The target is the YolD-like family protein from Ammoniphilus oxalaticus.

Target sequence: MIKDRGNIKWTSMMLAEHRGLLQQLEESARDVNPPVKSAEELAELAEQAAWALEQRRIVTISYWQNKRKQTTSGLIKQIDRRTQALMIVTECGGVSWIAAKTIFSFE

Starting minibinder sequence: SMAELEREAARSIELLERRNSEILGRLAASGKATPEEYQRAKDFAMIPLEILKEQLADMLAEARRRIAAGLPPHQ

Co-folded model of the target and the binder:
Amino acid sequence: MIKDRGNIKWTSMMLAEHRGLLQQLEESARDVNPPVKSAEELAELAEQAAWALEQRRIVTISYWQNKRKQTTSGLIKQIDRRTQALMIVTECGGVSWIAAKTIFSFE
Amino acid sequence: SMAELEREAARSIELLERRNSEILGRLAASGKATPEEYQRAKDFAMIPLEILKEQLADMLAEARRRIAAGLPPHQ
């Protein structure tokens, strides 16, 4: 199901009005960037991640990749400050590295 | 004005720094985190702060360019 193809950087009404033509736009929207986050959003992300680390809980991470909203669930096992990335280990043992700049939320 | 934008940026950074200190302080006081877990939380808390600083630096640079061009410094 194509649910989040319209989750594109908001710069004009043109993007909103063309949601009905999203399939064509998604294929040609190579310049779409992740939304810029406010200070409050960044603080909330820090709190959510700290809470997940303290509780050692599986989290669901919503993030932006390849001009699409993605989700991954797992444990945060490593933080690389040099690359600003998180290592997530899924329940199946898979490893994903997610750039923090792309993250919308931890659940 | 440029001065107002700079003050707003500084307040945003200070806010996030303060909230990071509160988060890490609560984690340390809980006694539940190993030193390794605490370090991971500390490392992660710095990343949103670094991102905020980068975003604000970009905003301020754009405002300076607009003023130099005789335009309003709108964000």
């Amino acid at each position: 199901m194509i649910k989040d193809r319209g989750n594109i950087k908001w710069t004009s009404m043109m993007l909103a009005e063309h949601r009905g033509l999203l399939q064509q736009l998604e294929e040609s929207a190579r310049d779409v960037n992740p939304p810029v986050k406010s200070a409050e959003e960044l603080a909330e992300l820090a709190e959510q991640a700290a809470w997940a680390l303290e509780q050692r809980r599986i989290v669901t991470i919503s993030y932006w990749q390849n001009k699409r909203k993605q989700t991954t669930s797992g444990l945060i096992k490593q933080i690389d400050r040099r690359t600003q990335a998180l290592m997530i280990v899924t329940e199946c043992g898979g490893v994903s590295w997610i750039a923090a700049k792309t993250i919308f939320s931890f659940e | 004005s440029m001065a107002e934008l700079e003050r707003e940026a500084a307040r945003s950074i200070e806010l996030l720094e303060r909230r990071n200190s509160e988060i890490l302080g609560r984690l340390a006081a809980s006694g539940k985190a190993t030193p390794e877990e605490y370090q991971r939380a500390k490392d992660f808390a710095m990343i949103p702060l670094e991102i905020l600083k980068e975003q604000l630096a970009d905003m301020l640079a754009e405002a300076r360019r607009r003023i130099a061009a005789g335009l309003p410094p709108h964000q």

All structures here, and all gains, losses and ties in binding, are computed estimates rather than measurements.

## Candidate 1: Glu37Asp

Glu37, in the binder's second helix, lies against target Arg56 and forms a salt bridge with it. With Glu37Asp, the predicted affinity for the target rises. Asp37 keeps the bridge, although binder Asp43 loses contact with target Ile79. The shorter side chain may hold the charge pair with less flexibility to give up. This candidate becomes the template, the design on which further changes are made.

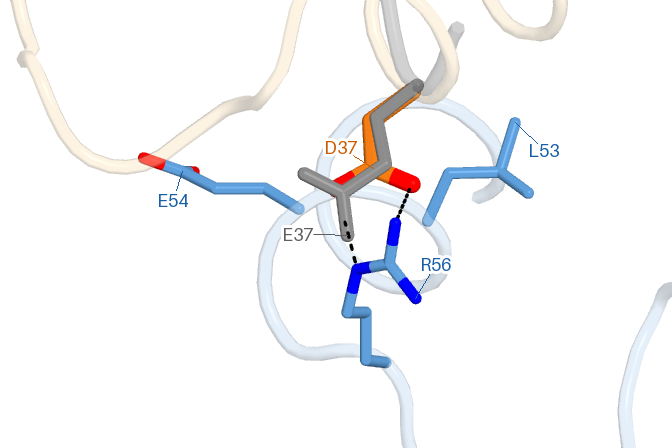
Glu37Asp near target Leu53, Glu54 and Arg56, with the old binder laid onto the new pose (old side chain gray, new orange, target residues blue). The close-ups each come from a single predicted structure, whose polar contacts are dashed; some don't hold up in repeat predictions, and the text doesn't count them.

## Candidate 2: Arg40Met

Binder Arg40, in helix 2, rests on target Leu53, close to the like charge of target Arg56. Status of Arg40Met: predicted affinity is about that of the template, which stays. Met40 still touches Leu53, so the nonpolar part of the side chain may be what counts. Any relief from repulsion may be offset by contacts lost elsewhere, with target Arg81 and Ala100.

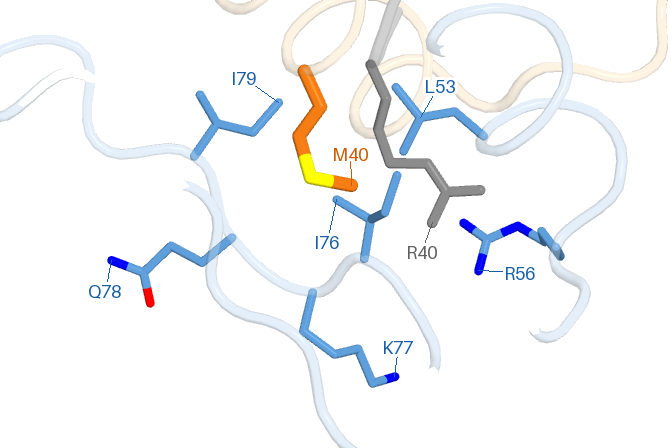
Arg40Met among target Leu53, Arg56, Lys77 and Ile79.

## Candidate 3: Lys32Glu

Lys32, in the loop between the binder's helices, only grazes target Glu54. Once Lys32Glu is made, the binder is expected to grip more loosely than the template does. No reliable pose emerges, but an acid placed near Glu54 would plausibly be repelled.

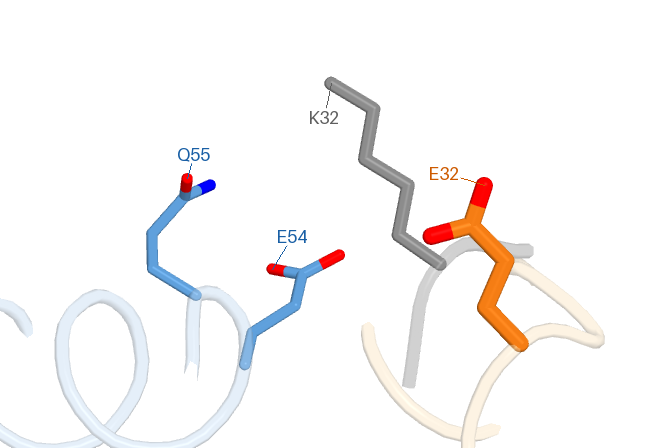
Lys32Glu beside target Glu54 and Gln55.

## Candidate 4: Ile47Tyr

Binder Ile47, in helix 2, sits against target Arg81 and Gln84. If the binder undergoes Ile47Tyr, the complex is predicted to form far less readily. The variant cannot be placed with confidence, leaving its contacts unknown. The aromatic ring may be too large for this space.

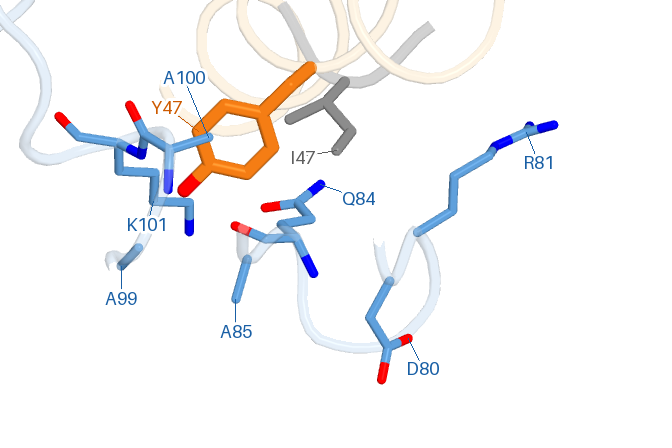
Ile47Tyr laid onto the earlier design's pose, near target Arg81, Gln84 and Ala100.

## Candidate 5: Asp37Ser

Binder Asp37 holds the salt bridge to target Arg56. What Asp37Ser does to modelled binding is weaken it. The resulting pose is uncertain, but a neutral serine cannot supply the charge pair, on which this template probably depends.

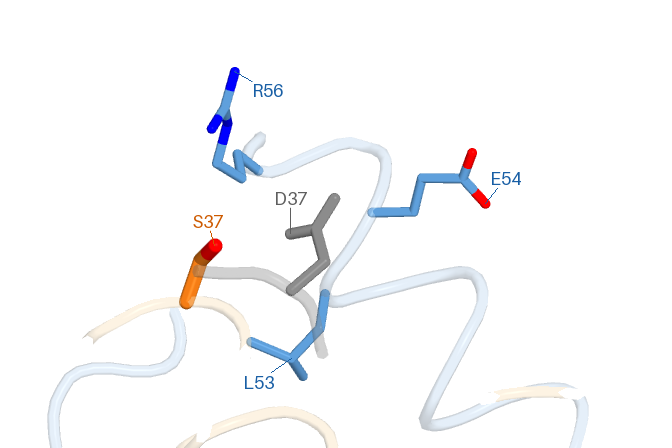
Asp37Ser with target Leu53, Glu54 and Arg56.

## Candidate 6: Asp37Gln

The same binder aspartate, paired with target Arg56, now gives way to a longer amide. Asp37Gln seems to diminish predicted affinity. Gln37 touches Arg56 and hydrogen bonds to it, while binder Glu50 loses its hydrogen bond to target Gln84. A neutral partner for Arg56 apparently falls short of a charged one in this template.

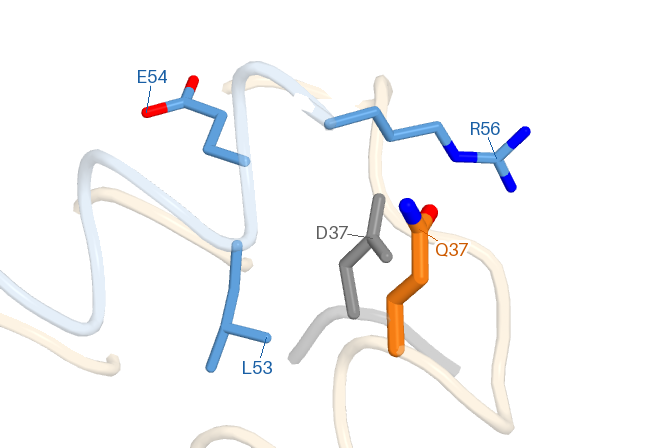
Asp37Gln with target Leu53, Glu54 and Arg56.

## Candidate 7: Ala33Tyr

Ala33, in the binder's loop, has no lasting contact with the target. With Ala33Tyr, the computed affinity falls. There is no trustworthy pose to explain why, though a bulky ring could crowd the loop or the nearby target surface.

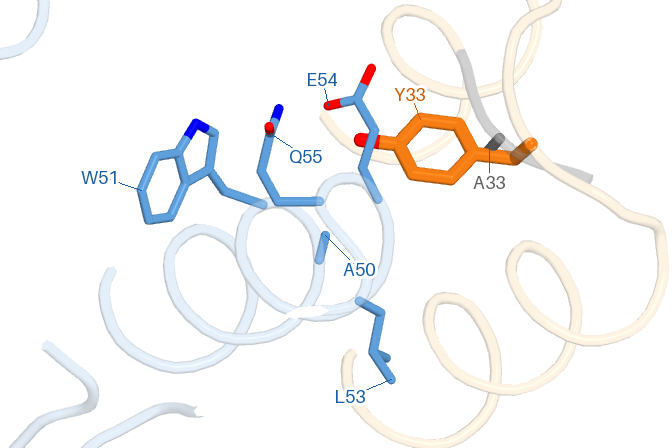
Ala33Tyr laid onto the earlier design's pose, near target Ala50, Trp51 and Glu54.

## Candidate 8: Thr34Val

Binder Thr34, also in the loop, just brushes target Arg56. Status of Thr34Val: predicted affinity is lower than the template's. Val34 brushes Arg56 too. Binder Arg40 and Asp43 gain contacts with target Ile76 and Ile79, respectively, but binder Ser30 loses its hydrogen bond to target Glu54. The threonine hydroxyl may cap the start of helix 2 and steady the loop, which valine cannot do.

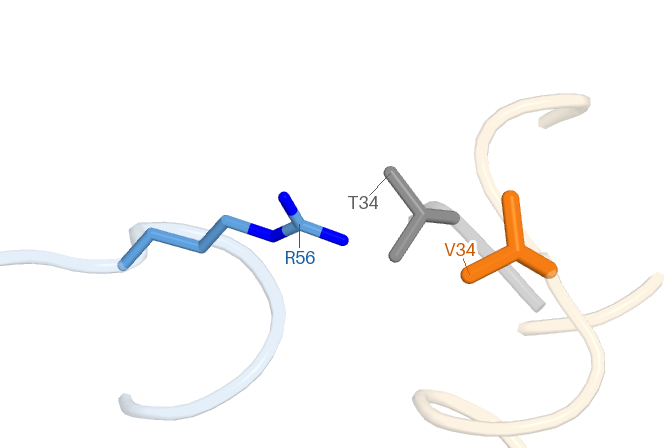
Thr34Val near target Arg56, with the old binder laid onto the new pose.

## Candidate 9: Arg40Tyr

Binder Arg40, lying on target Leu53 near target Arg56, is exchanged for an aromatic residue. Once Arg40Tyr is made, the binder is predicted to hold the target far more loosely than the template does. No dependable pose results. Since methionine is tolerated, the likely trouble is the rigid, wide ring rather than the missing charge.

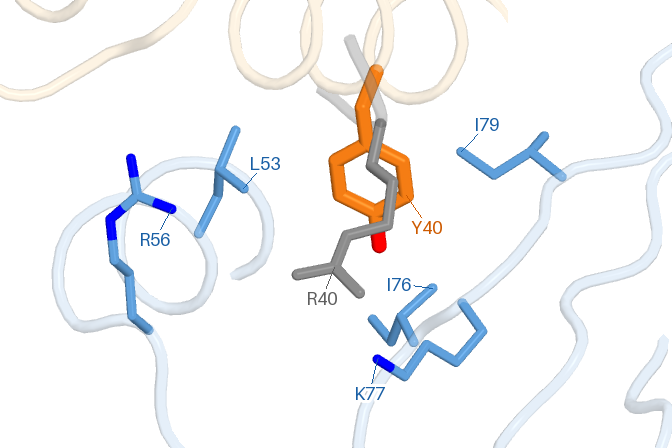
Arg40Tyr among target Leu53, Arg56, Lys77 and Ile79.

## Candidate 10: Pro48Leu

Pro48 sits within the binder's second helix and touches target Leu42. If the binder undergoes Pro48Leu, the complex is expected to form far more readily. Leu48 reaches target Leu42, Leu45 and Ala46. Binder Leu15, Asp37 and Arg40 gain contacts with target Ala39, Leu53 and Lys77, respectively. Meanwhile binder Ile51 leaves target Leu42, and binder Glu54 loses its salt bridge to target Lys101.

Leucine probably fills this hydrophobic patch better, and it restores the backbone NH that proline lacks, which may regularize the helix. This candidate becomes the template, carrying Glu37Asp/Pro48Leu.

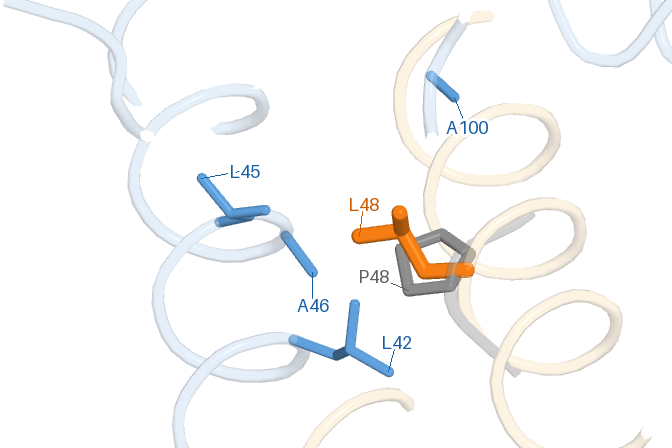
Pro48Leu with target Leu42, Leu45, Ala46 and Ala100.

## Candidate 11: Leu15Tyr

Leu15, in the binder's first helix, leans on target Ala39 and Glu40. What Leu15Tyr does to predicted binding is leave it about as it is. Tyr15 meets the same residues, suggesting an open edge with room for a ring but no reward for it. The template keeps leucine.

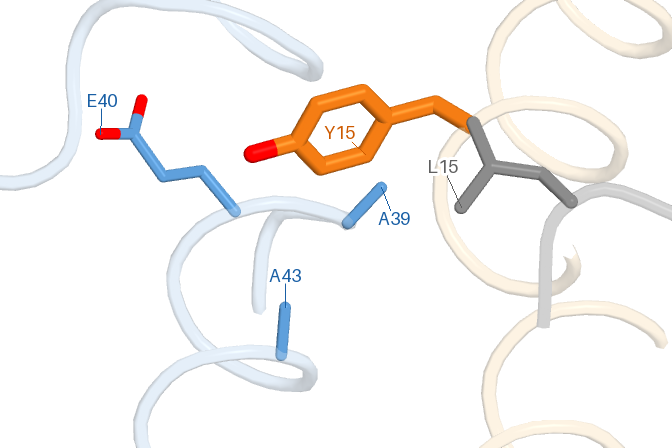
Leu15Tyr beside target Ala39, Glu40 and Ala43.

## Candidate 12: Asp37Gln with Leu48

In the current template, binder Asp37 touches target Leu53 as well as bridging to target Arg56. Asp37Gln seems to leave computed affinity intact. Gln37 lies against both residues and hydrogen bonds to the Leu53 backbone. The same change is costly in candidate 6, so Leu48 may make the interface less dependent on the salt bridge. Asp37 stays.

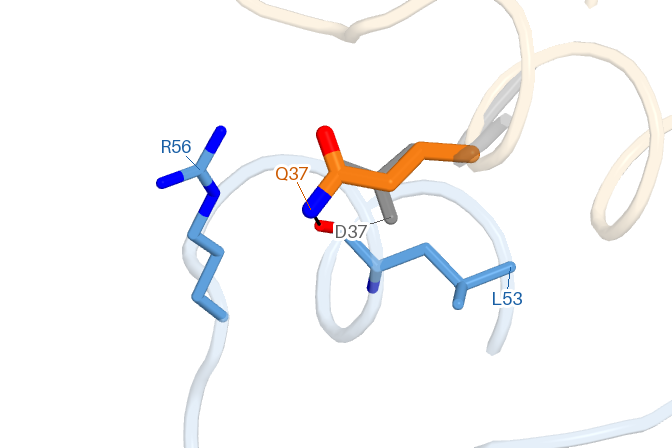
Asp37Gln next to target Leu53 and Arg56.

## Candidate 13: Asp37Ser with Leu48

Serine again replaces binder Asp37, the partner of target Leu53 and Arg56. With Asp37Ser, the predicted affinity stays roughly where it is. Ser37 retains only the Leu53 contact, which supports the idea that the bridge is dispensable once Leu48 is present. The template is unchanged.

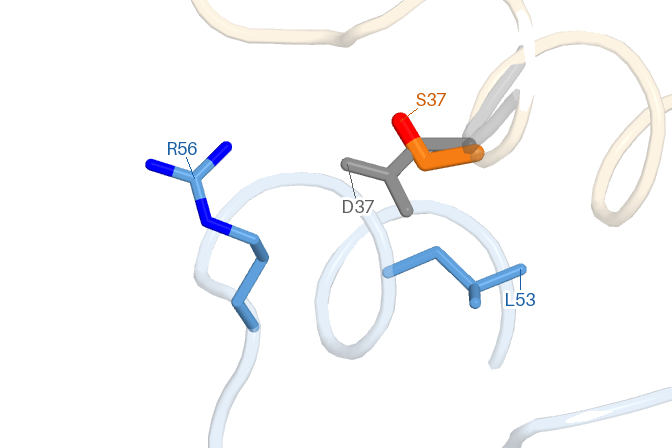
Asp37Ser next to target Leu53 and Arg56.

## Candidate 14: Leu15His

Binder Leu15, against target Ala39 and Glu40, is swapped for a polar ring. Status of Leu15His: the template's predicted affinity is retained. His15 touches Ala39 and hydrogen bonds to Glu40, apparently an even trade for the nonpolar contact. The change is not carried forward.

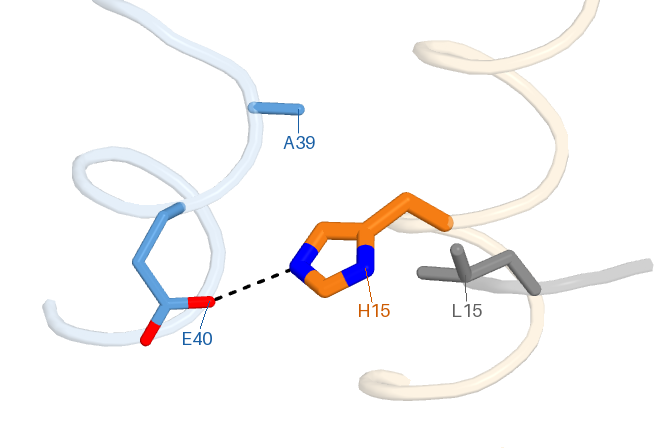
Leu15His beside target Ala39 and Glu40.

## Candidate 15: Asn20Leu

Binder Asn20, in helix 1, hardly reaches target Ala46. Once Asn20Leu is made, the binder is expected to grip about as tightly as the template does. Leu20 is just as marginal, while binder Ala41 and Phe44 lose touch with target Ala50 and Ile103, respectively. Added hydrophobicity probably earns little without closer contact, and Asn20 stays.

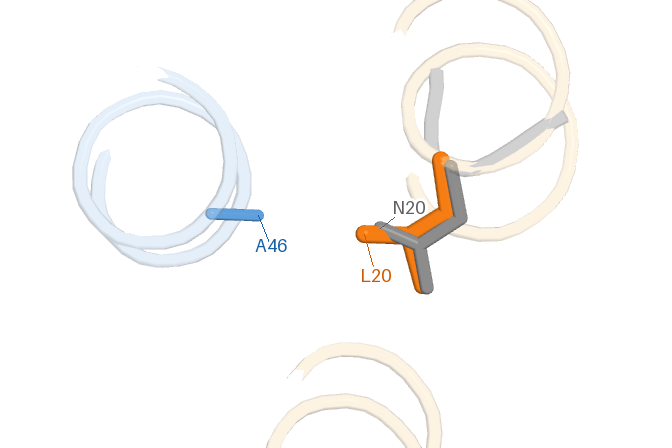
Asn20Leu near target Ala46, with the old binder laid onto the new pose.

## Candidate 16: Leu52Val

Binder Leu52, in helix 2, nestles against target Ala39 and Leu42. If the binder undergoes Leu52Val, the complex is predicted to form less readily. Val52 reaches only Leu42, and binder Gln55 loses its hydrogen bond to the backbone of target Lys37. Valine is likely too short to secure this end of the interface, and its branched shape is less suited to a helix.

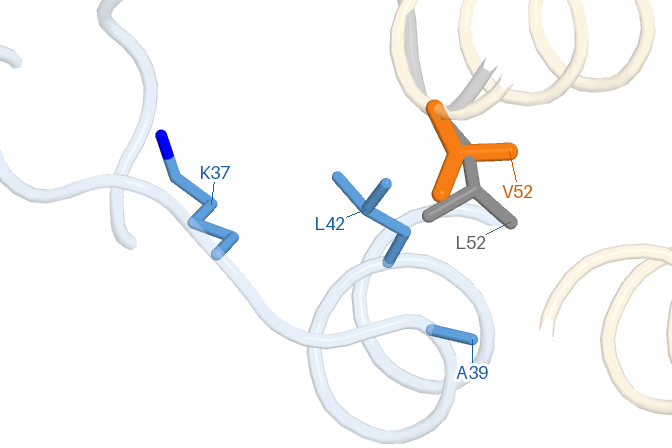
Leu52Val with target Lys37, Ala39 and Leu42.

## Candidate 17: Lys32Asn

Lys32 in the binder's loop now rests against target Glu54. What Lys32Asn does to modelled binding is leave it much the same, so the template stands. Asn32 keeps that contact. Avoiding a negative charge may matter more here than having a positive one, although glutamate is tested only on the earlier template.

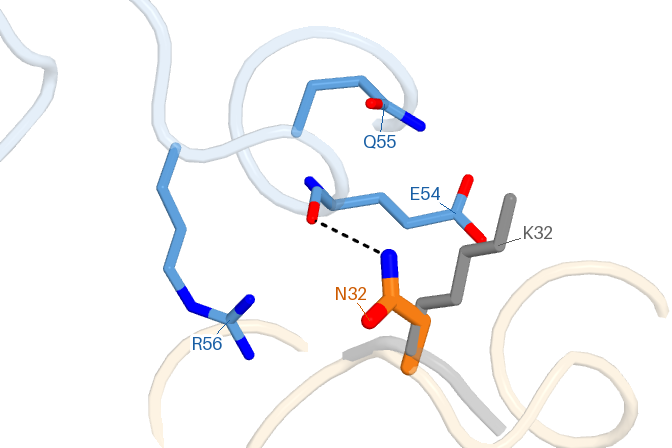
Lys32Asn near target Glu54, Gln55 and Arg56.

## Candidate 18: Ile47Leu

Binder Ile47, touching target Arg81 and Gln84, is replaced by its isomer. Ile47Leu seems to preserve predicted affinity. Leu47 keeps Gln84 and trades Arg81 for target Ala100. Binder Arg40 loses contact with target Ile79, and binder Asp43 its salt bridge to Arg81. The site appears to accept an aliphatic group of equal size, in contrast to tyrosine on the earlier template. Ile47 stays.

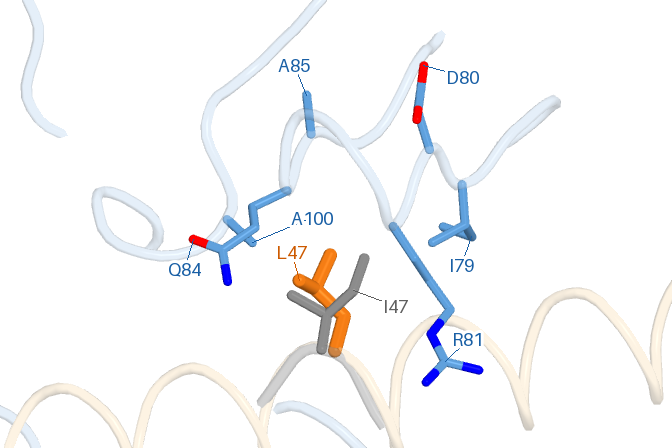
Ile47Leu among target Ile79, Arg81, Gln84 and Ala100.

## Final design and what the target favors

The best design is candidate 10, Glu37Asp/Pro48Leu, with a confidently modelled interface and far better predicted binding than the start.

Final sequence: SMAELEREAARSIELLERRNSEILGRLAASGKATPEDYQRAKDFAMILLEILKEQLADMLAEARRRIAAGLPPHQ

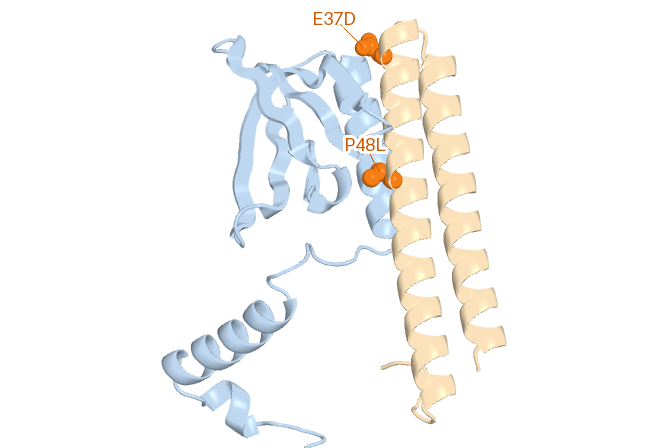
The whole final complex, with the target pale blue, the binder pale orange and side chains that differ from the start as orange spheres.

The predictions favor a hydrophobic face on binder helix 2. Leucine at 48 gives the largest gain, covering target Leu42, Leu45 and Ala46, and leucine at 52 does better than valine. Binder position 47 suits isoleucine or leucine, and position 40 a long, flexible arginine or methionine over target Leu53. Binder Phe44 lies among target Ala46, Ala49, Ile79, Leu86, Ile103 and Phe106 and looks central, though no change tests it.

Around this core, the modelled charges are complementary. Binder Arg19 and Arg26 pair with target Glu47, and binder Asp43 and Glu50 with target Arg81, all likewise unvaried. Aspartate is the favored residue at binder position 37, facing target Arg56, although serine and glutamine do about as well once Leu48 is present. Binder positions 15 and 20 accept the changes tried without benefit.

The predictions disfavor proline at binder position 48 and valine at 52. On the template that still has Pro48, they also disfavor tyrosine at 33 and especially at 40 or 47, glutamate at 32, and valine in place of Thr34.